# Minibinder substitutions against a Carnobacterium UbiC transcription regulator-associated domain-containing protein

Target sequence: MRKGTTVISDRLFNKLPKAASFSSIIELSGNTLKKEILSIEEVQTINEDDFIRKTFKEKSYKLTRIYYLNGEPYIYFEHFLPVLGSIEALEQTERVSLYKWLAEFDKNVSRFQDSFEVVKIEEPIKEKLKIDHTHLLKRVRKTISTFNEVIEVSYAIYDTNKYPYKYPYIIDYEV

Starting minibinder: DDDDITFKLWLEYDAGGKVRVVFIMSPGGTKIQYYKVSSNRKKLTKRIYKFIDELHELAKELNKNE

The two are predicted to dock like this:
């Protein structure tokens, strides 16, 4: 186990090598990545967990997706987004970056706050990932705009048995 | 939030790749401080990946036990 230190106010403005998009890196390594939208729905935030309720006012778009690595399910996503434009326009994000969709509404990404933890996963997510094992890596992301506004919260659940041996790009900004 | 967080990596970075790594460990109600990481990009990258490796190993161990 590891102990940590609280950072209260300051940012460290140091630069990792600028990461290529997750899709590009996967394809350059000889793998195939496919993105699939499972559903898009408008949800009432009162029916979501406390984190979503505290982040969005009354409602949110909930975009659910699966990424496939070489034809097998790899990452399960839930994205919570402001209710902007139509669901039909949001369906375009299967082929176009979600952050480009946000930019159409002047919601331009400035930074990310990511957290990673091991979680116990239950149905229906286990069925969607086609796995028997239950403890997986979860990334929680807050995407913050140039106006210092949270413009996305996403949950990503990674199948740890397919966890890439070179995982420098789990923290990339392509969605 | 008042909920305990047993073990967690938290980080913040901008779209240009400036990174601050902070981690939280919450062992049963004890407050855990965030860790502020220096400007050495290679060391920072290695520490992030090492921590993710530790999470991966934890998941494997938990899956073996049930």
């Amino acid at each position: 186990m590891r102990k940590g230190t609280t950072v209260i106010s300051d940012r460290l403005f140091n630069k990792l090598p600028k990461a290529a998009s997750f899709s590009s890196i996967i394809e350059l390594s000889g793998n195939t990545l496919k993105k699939e939208i499972l559903s898009i729905e408008e949800v009432q935030t009162i029916n979501e967990d406390d984190f979503i309720r505290k982040t969005f006012k009354e409602k949110s778009y909930k975009l659910t997706r699966i990424y496939y690595l070489n034809g097998e399910p790899y990452i399960y996503f839930e994205h919570f987004l402001p209710v902007l434009g139509s669901i039909e326009a949001l369906e375009q994000t299967e082929r176009v970056s979600l952050y480009k969709w946000l930019a159409e509404f002047d919601k331009n990404v400035s930074r990310f706050q990511d957290s990673f933890e091991v979680v116990k996963i239950e149905e229906p997510i286990k069925e969607k990932l086609k796995i028997d094992h239950t403890h997986l890596l979860k990334r929680v992301r807050k995407t913050i705009s140039t106006f210092n506004e949270v413009i996305e919260v996403s949950y990503a659940i990674y199948d740890t048995n397919k966890y890439p041996y070179k995982y420098p790009y789990i923290i990339d900004y392509e969605v | 939030d008042d909920d305990d967080i047993t073990f967690k990596l938290w980080l913040e970075y901008d779209a240009g790749g400036k990174v601050r790594v902070v981690f939280i460990m919450s062992p049963g109600g004890t407050k855990i401080q965030y860790y502020k990481v220096s400007s050495n990009r290679k060391k920072l990258t290695k520490r992030i990946y090492k921590f993710i490796d530790e999470l991966h190993e934890l998941a494997k161990e938990l899956n073996k036990n049930e």

All structures and binding effects described here were computed, not measured.

## The binder's first strand and its helix

Predicted binding for the design with leucine 11 to aspartate and aspartate 14 to glutamine was weaker than for the starting sequence. Binder Leu11 had shared a backbone hydrogen bond with target Asp114 and rested against Phe116, while binder Asp14 had touched target Arg111. The variant could not be placed reliably on the target. A carboxylate beside Asp114 may have been repelled, though neither substitution was tested alone.

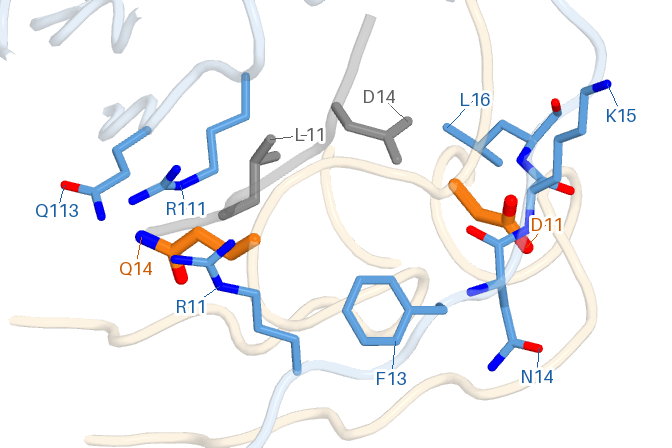
Leucine 11 to aspartate and aspartate 14 to glutamine, overlaid on the earlier pose near target Arg111 and Gln113, with old side chains gray, new ones orange and target residues blue. In every panel, a dashed line is a polar contact in that particular model; the text goes by what most predictions agree on, which may be fewer bonds.

With leucine 11 to valine and isoleucine 52 to leucine, modelled binding got much better. Binder Val11 kept the backbone bond to target Asp114 but no longer reached Phe116. As the binder repositioned, Leu52 on its helix met that ring, whereas Ile52 had touched target Ile170. Valine suits strands and leucine suits helices, so either or both could have helped. This design became the parent sequence.

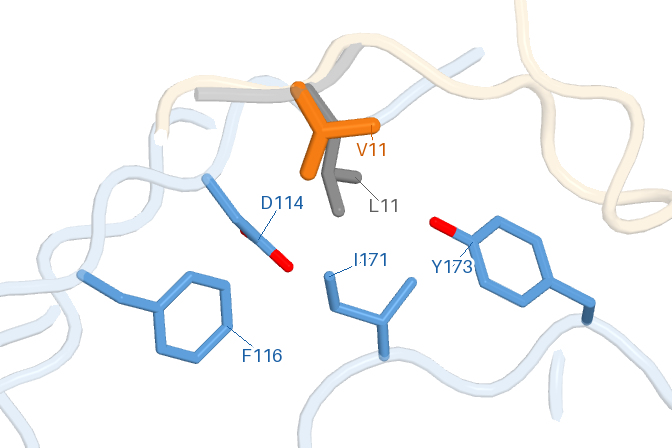
Leucine 11 to valine near target Asp114 and Phe116, with the old binder overlaid on the new pose.

Arginine 41 to tryptophan with leucine 55 to isoleucine appeared to impair predicted binding. Binder Trp41 reached target Phe13 and Leu16, where the arginine had held no lasting contact. However, Ile55 only grazed the target patch of Phe116, Val118 and Leu137 that Leu55 had covered. Isoleucine branches closer to the backbone and may have fitted this patch less well. The parent sequence was kept.

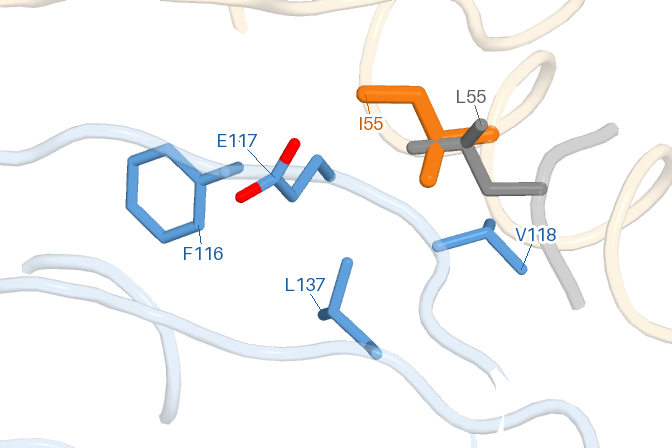
Leucine 55 to isoleucine beside target Phe116, Val118 and Leu137.

For valine 11 to tyrosine with aspartate 53 to tyrosine, the computed call was much worse. Binder Tyr11 added a hydrogen bond to target Asp114 and contact with Phe116, and Tyr53 leaned on target Tyr165. But the binder moved, parting its Leu9 from target Phe116 and its Tyr13 from close contact with Asp114 and Ile171. The bulky rings may have made their contacts at their neighbors' expense, and neither was retained.

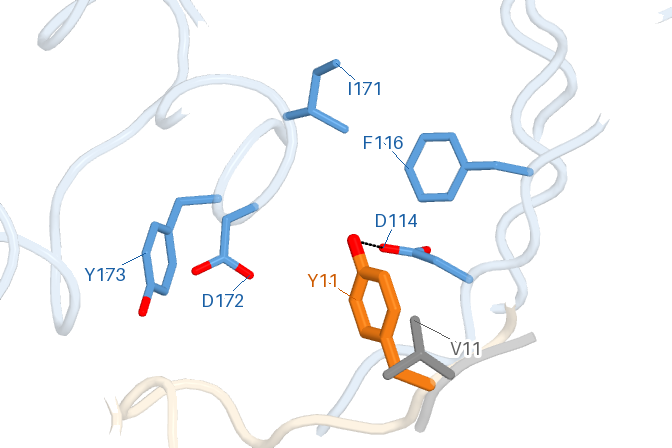
Valine 11 to tyrosine near target Asp114, Phe116 and Ile171.

## Binder position 13 and the adjoining loop

Expected binding strength for tyrosine 13 to valine with asparagine 63 to serine fell far below that of the parent sequence. Binder Tyr13 had nestled among target Phe112, Asp114, Ile171 and Tyr173, hydrogen bonding to Asp114, Arg141 and the Phe112 backbone. Val13 merely brushed Arg111 and Phe112. Ser63 kept the bonds to the backbone of target Thr134 and His135 but lost a further bond to His135. Both shorter side chains gave up interactions, and both were discarded.

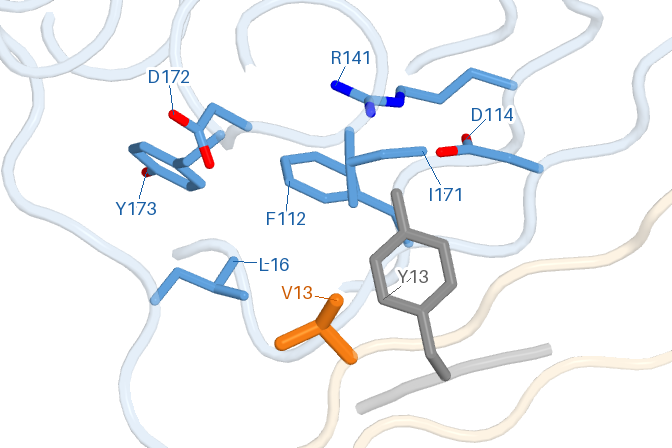
Tyrosine 13 to valine among target Phe112, Asp114, Arg141 and Tyr173.

When it came to tyrosine 13 to isoleucine with leucine 58 to valine, predicted binding got much worse. Binder Ile13 preserved the backbone bond to target Phe112 and touched target Phe13 and Tyr173, but had no hydroxyl to offer Asp114 or Arg141. Val58 still met target Val118, as Leu58 had. Together with the previous design, this suggested that the site needed tyrosine's reach and polar tip. The parent sequence stood.

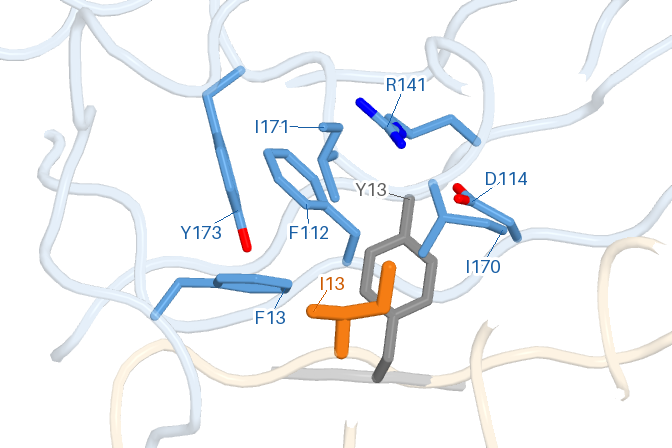
Tyrosine 13 to isoleucine near target Phe112, Asp114 and Arg141.

Glycine 17 to isoleucine with aspartate 53 to valine seemed to impair modelled binding severely. Binder Gly17 had only skimmed target Tyr173, and Asp53 had skimmed Tyr165 and Tyr167, so these contacts explained little. No dependable binding arrangement emerged for the variant, which was dropped. The binder's loop may have needed glycine's backbone freedom, or its helix may have tolerated valine poorly.

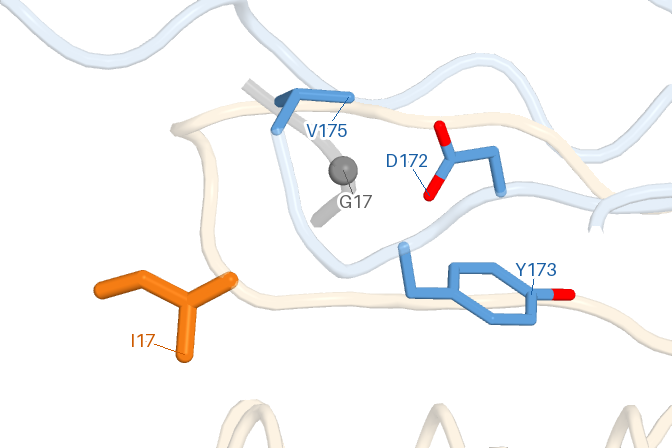
Glycine 17 to isoleucine, overlaid on the earlier pose near target Asp172, Tyr173 and Val175.

## The faces and edges of the binding site

The prediction for glutamate 12 to aspartate with leucine 55 to isoleucine came out much worse. Binder Asp12 retained the salt bridge to target Arg111 but lost the hydrogen bond to Gln113, plausibly because it was shorter. Ile55 touched target Val118 and Leu137 but missed Phe116. Both designs containing Ile55 thus loosened that contact, although each carried another substitution. The parent sequence was unchanged.

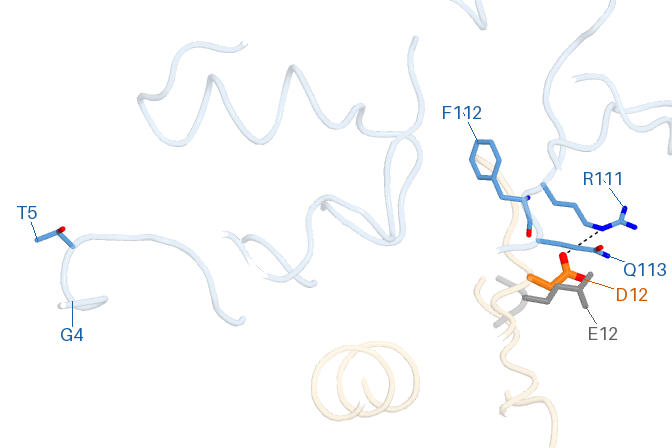
Glutamate 12 to aspartate beside target Arg111 and Gln113.

Computed binding strength for arginine 20 to lysine with arginine 41 to tryptophan was higher than for the parent sequence. Neither binder position held a persistent target contact before or after, so direct contacts did not explain the gain. The binder settled differently, and its Tyr13 gained a hydrogen bond to the backbone of target Ile170. This design became the new parent sequence. Its success hinted that Ile55, rather than Trp41, had been the liability when those two were paired.

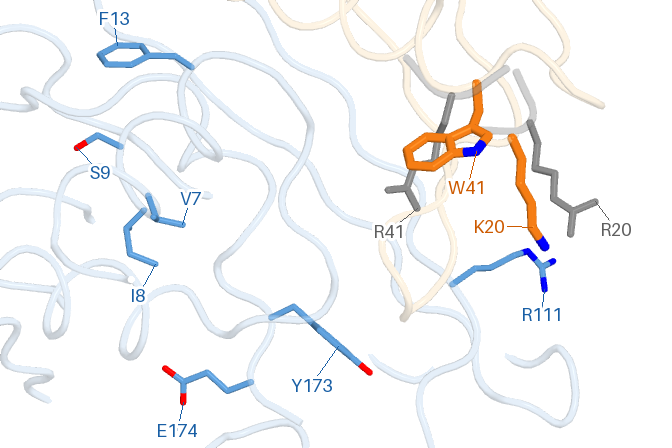
Arginine 20 to lysine and arginine 41 to tryptophan, with target Phe13, Arg111 and Tyr173.

With threonine 45 to glutamine and tyrosine 49 to asparagine, expected binding got far worse. Binder Thr45 had made no regular contact, and Tyr49 had rested on target Phe13. Both new amides hydrogen bonded to the backbone of target Tyr167, but the aromatic contact vanished, and the shifted binder's Tyr13 no longer lay against target Asp114. Exposed hydrogen bonds compete with water and may have been poor compensation. Neither substitution was kept.

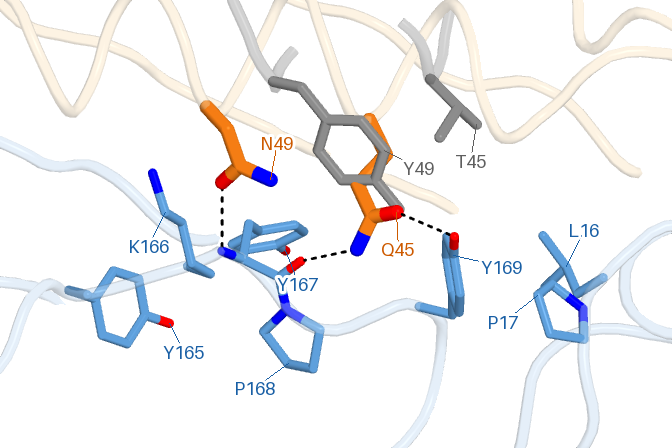
Tyrosine 49 to asparagine and threonine 45 to glutamine near target Lys166 and Tyr167.

Aspartate 14 to threonine with threonine 45 to tyrosine appeared to weaken predicted binding greatly. Binder Thr14, like the aspartate, made only glancing contacts around target Ser110 and Arg111. Tyr45 newly reached target Ile171, but the binder moved and its Lys8 came away from target Ser115. The larger ring may have disturbed the fit, though the contacts gave no clear cause. The design was set aside.

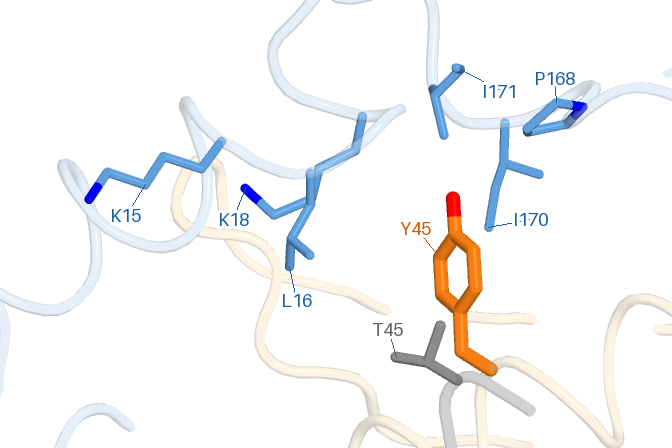
Threonine 45 to tyrosine near target Pro168, Ile170 and Ile171.

## The loop at binder position 15 and the C-terminal helix

For threonine 6 to serine with alanine 15 to leucine, the modelled verdict was far worse. Binder Ser6 just grazed target Glu117, where threonine had had no stable partner. Ala15 had tucked against target Val109 and Tyr173 and bonded backbone to backbone with Ser110. Leu15 kept only the bond, and binder Trp10 lost touch with target Ser115. Leucine may have been too large for this corner, and the parent sequence remained.

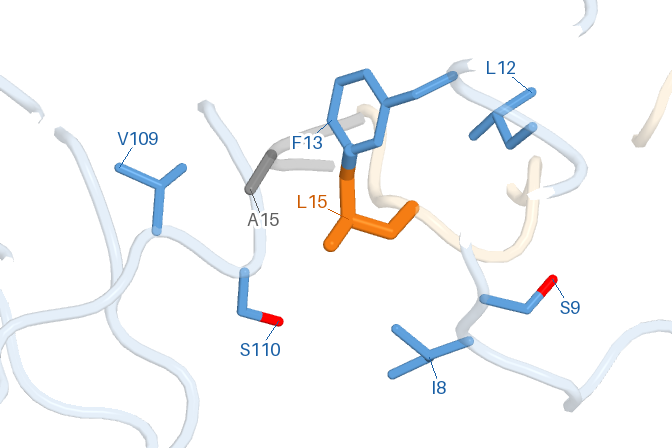
Alanine 15 to leucine near target Val109 and Ser110, with the old binder overlaid on the new pose.

Predicted binding for alanine 15 to leucine with lysine 60 to arginine was much weaker than for the parent sequence. Here binder Leu15 touched target Val109 and Ser110 but again missed Tyr173, and binder Trp10 again left target Ser115. Arg60 hydrogen bonded to target Tyr165, where lysine had only brushed Asn161. The repeated losses pointed toward Leu15, and this design was also dropped.

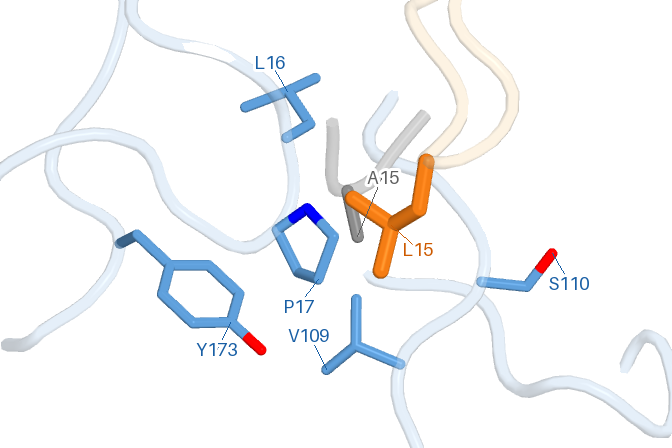
Alanine 15 to leucine beside target Val109, Ser110 and Tyr173.

When it came to valine 21 to isoleucine with lysine 60 to arginine, computed binding stayed about where it was. Binder position 21 made no lasting target contact with either side chain, and neither did Arg60. A salt bridge from binder Lys8 to target Glu117 disappeared without evident net cost. Arg60 therefore looked tolerable, adding to the suspicion about Leu15. The parent sequence was retained.

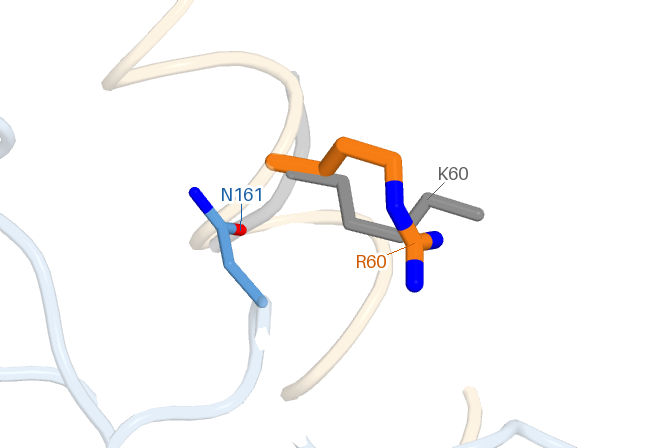
Lysine 60 to arginine near target Asn161.

Histidine 56 to isoleucine with asparagine 63 to serine seemed to impair predicted binding. Binder Ile56 touched target Thr160 as the histidine had. Ser63 again kept the bonds to the target backbone while losing the additional bond and close contact with His135, and binder Glu66 lost a bond to target Thr134. Asparagine's longer amide probably suited this loop better, though Ile56 may have contributed. Neither substitution was carried forward.

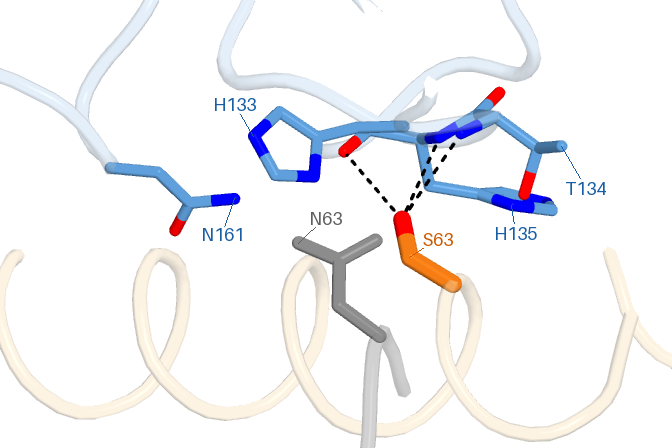
Asparagine 63 to serine beside target His133, Thr134 and His135.

The computed call on alanine 15 to lysine with tyrosine 49 to aspartate was far worse. Binder Lys15 kept its contact with target Val109 and its backbone bond to Ser110 but, like leucine, missed Tyr173. Asp49 gave up the contact with target Phe13 and scarcely reached Ile170, while binder Tyr13 lost its bond to the Ile170 backbone. Either the longer side chain at 15 or the missing ring at 49 could have been responsible. The parent sequence stayed.

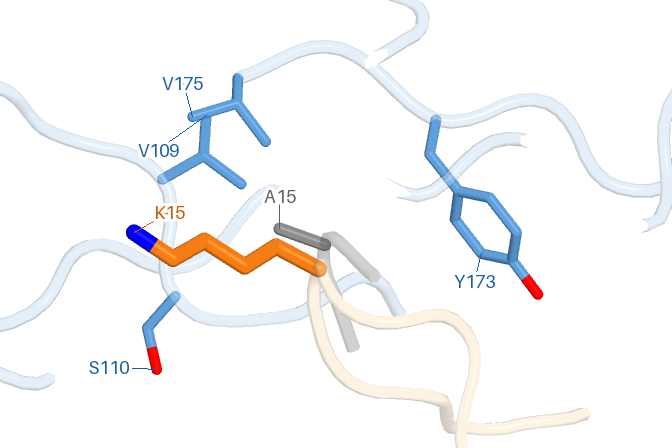
Alanine 15 to lysine near target Val109, Ser110 and Tyr173.

## The interface as a whole

The best design combined leucine 11 to valine, isoleucine 52 to leucine, arginine 20 to lysine and arginine 41 to tryptophan, and was predicted to bind far better than the starting sequence.

Best sequence: DDDDITFKLWVEYDAGGKVKVVFIMSPGGTKIQYYKVSSNWKKLTKRIYKFLDELHELAKELNKNE

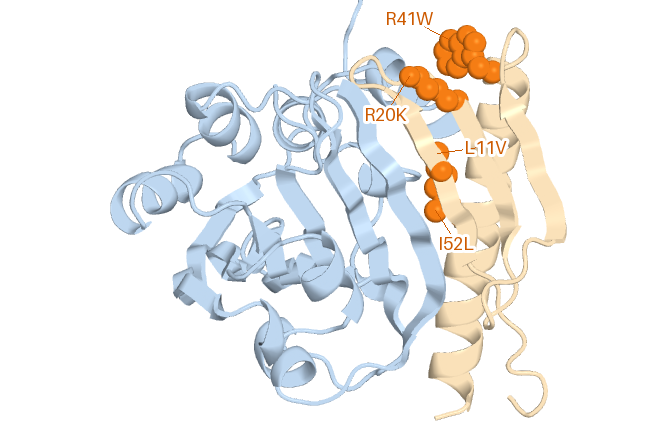
The whole final complex, with the target pale blue, the binder pale orange and side chains that differ from the start as orange spheres.

The predictions favored a binder strand paired along the target's, with backbone bonds from Leu9, Val11, Tyr13 and Ala15 to target Phe116, Asp114, Phe112 and Ser110, respectively. They favored a compact hydrophobic side chain at binder position 11, a glutamate at 12 to reach target Arg111 and Gln113, a tyrosine at 13 to bond with target Asp114 and Arg141, and a small residue at 15.

On the binder's helix, the predictions favored leucines at 52 and 55 over the target's hydrophobic patch around Phe116, an aromatic ring at 49 against target Phe13, and asparagine at 63 beside target His133 to His135.

Designs were predicted to fare worse with aspartate or tyrosine at binder position 11, aliphatic residues at 13, longer side chains at 15, isoleucine at 17 or 55, larger residues at 45, or small polar ones at 49. Because substitutions came in pairs, these preferences remained inferences. New contacts at the rim repeatedly failed to raise predicted binding when established ones were lost.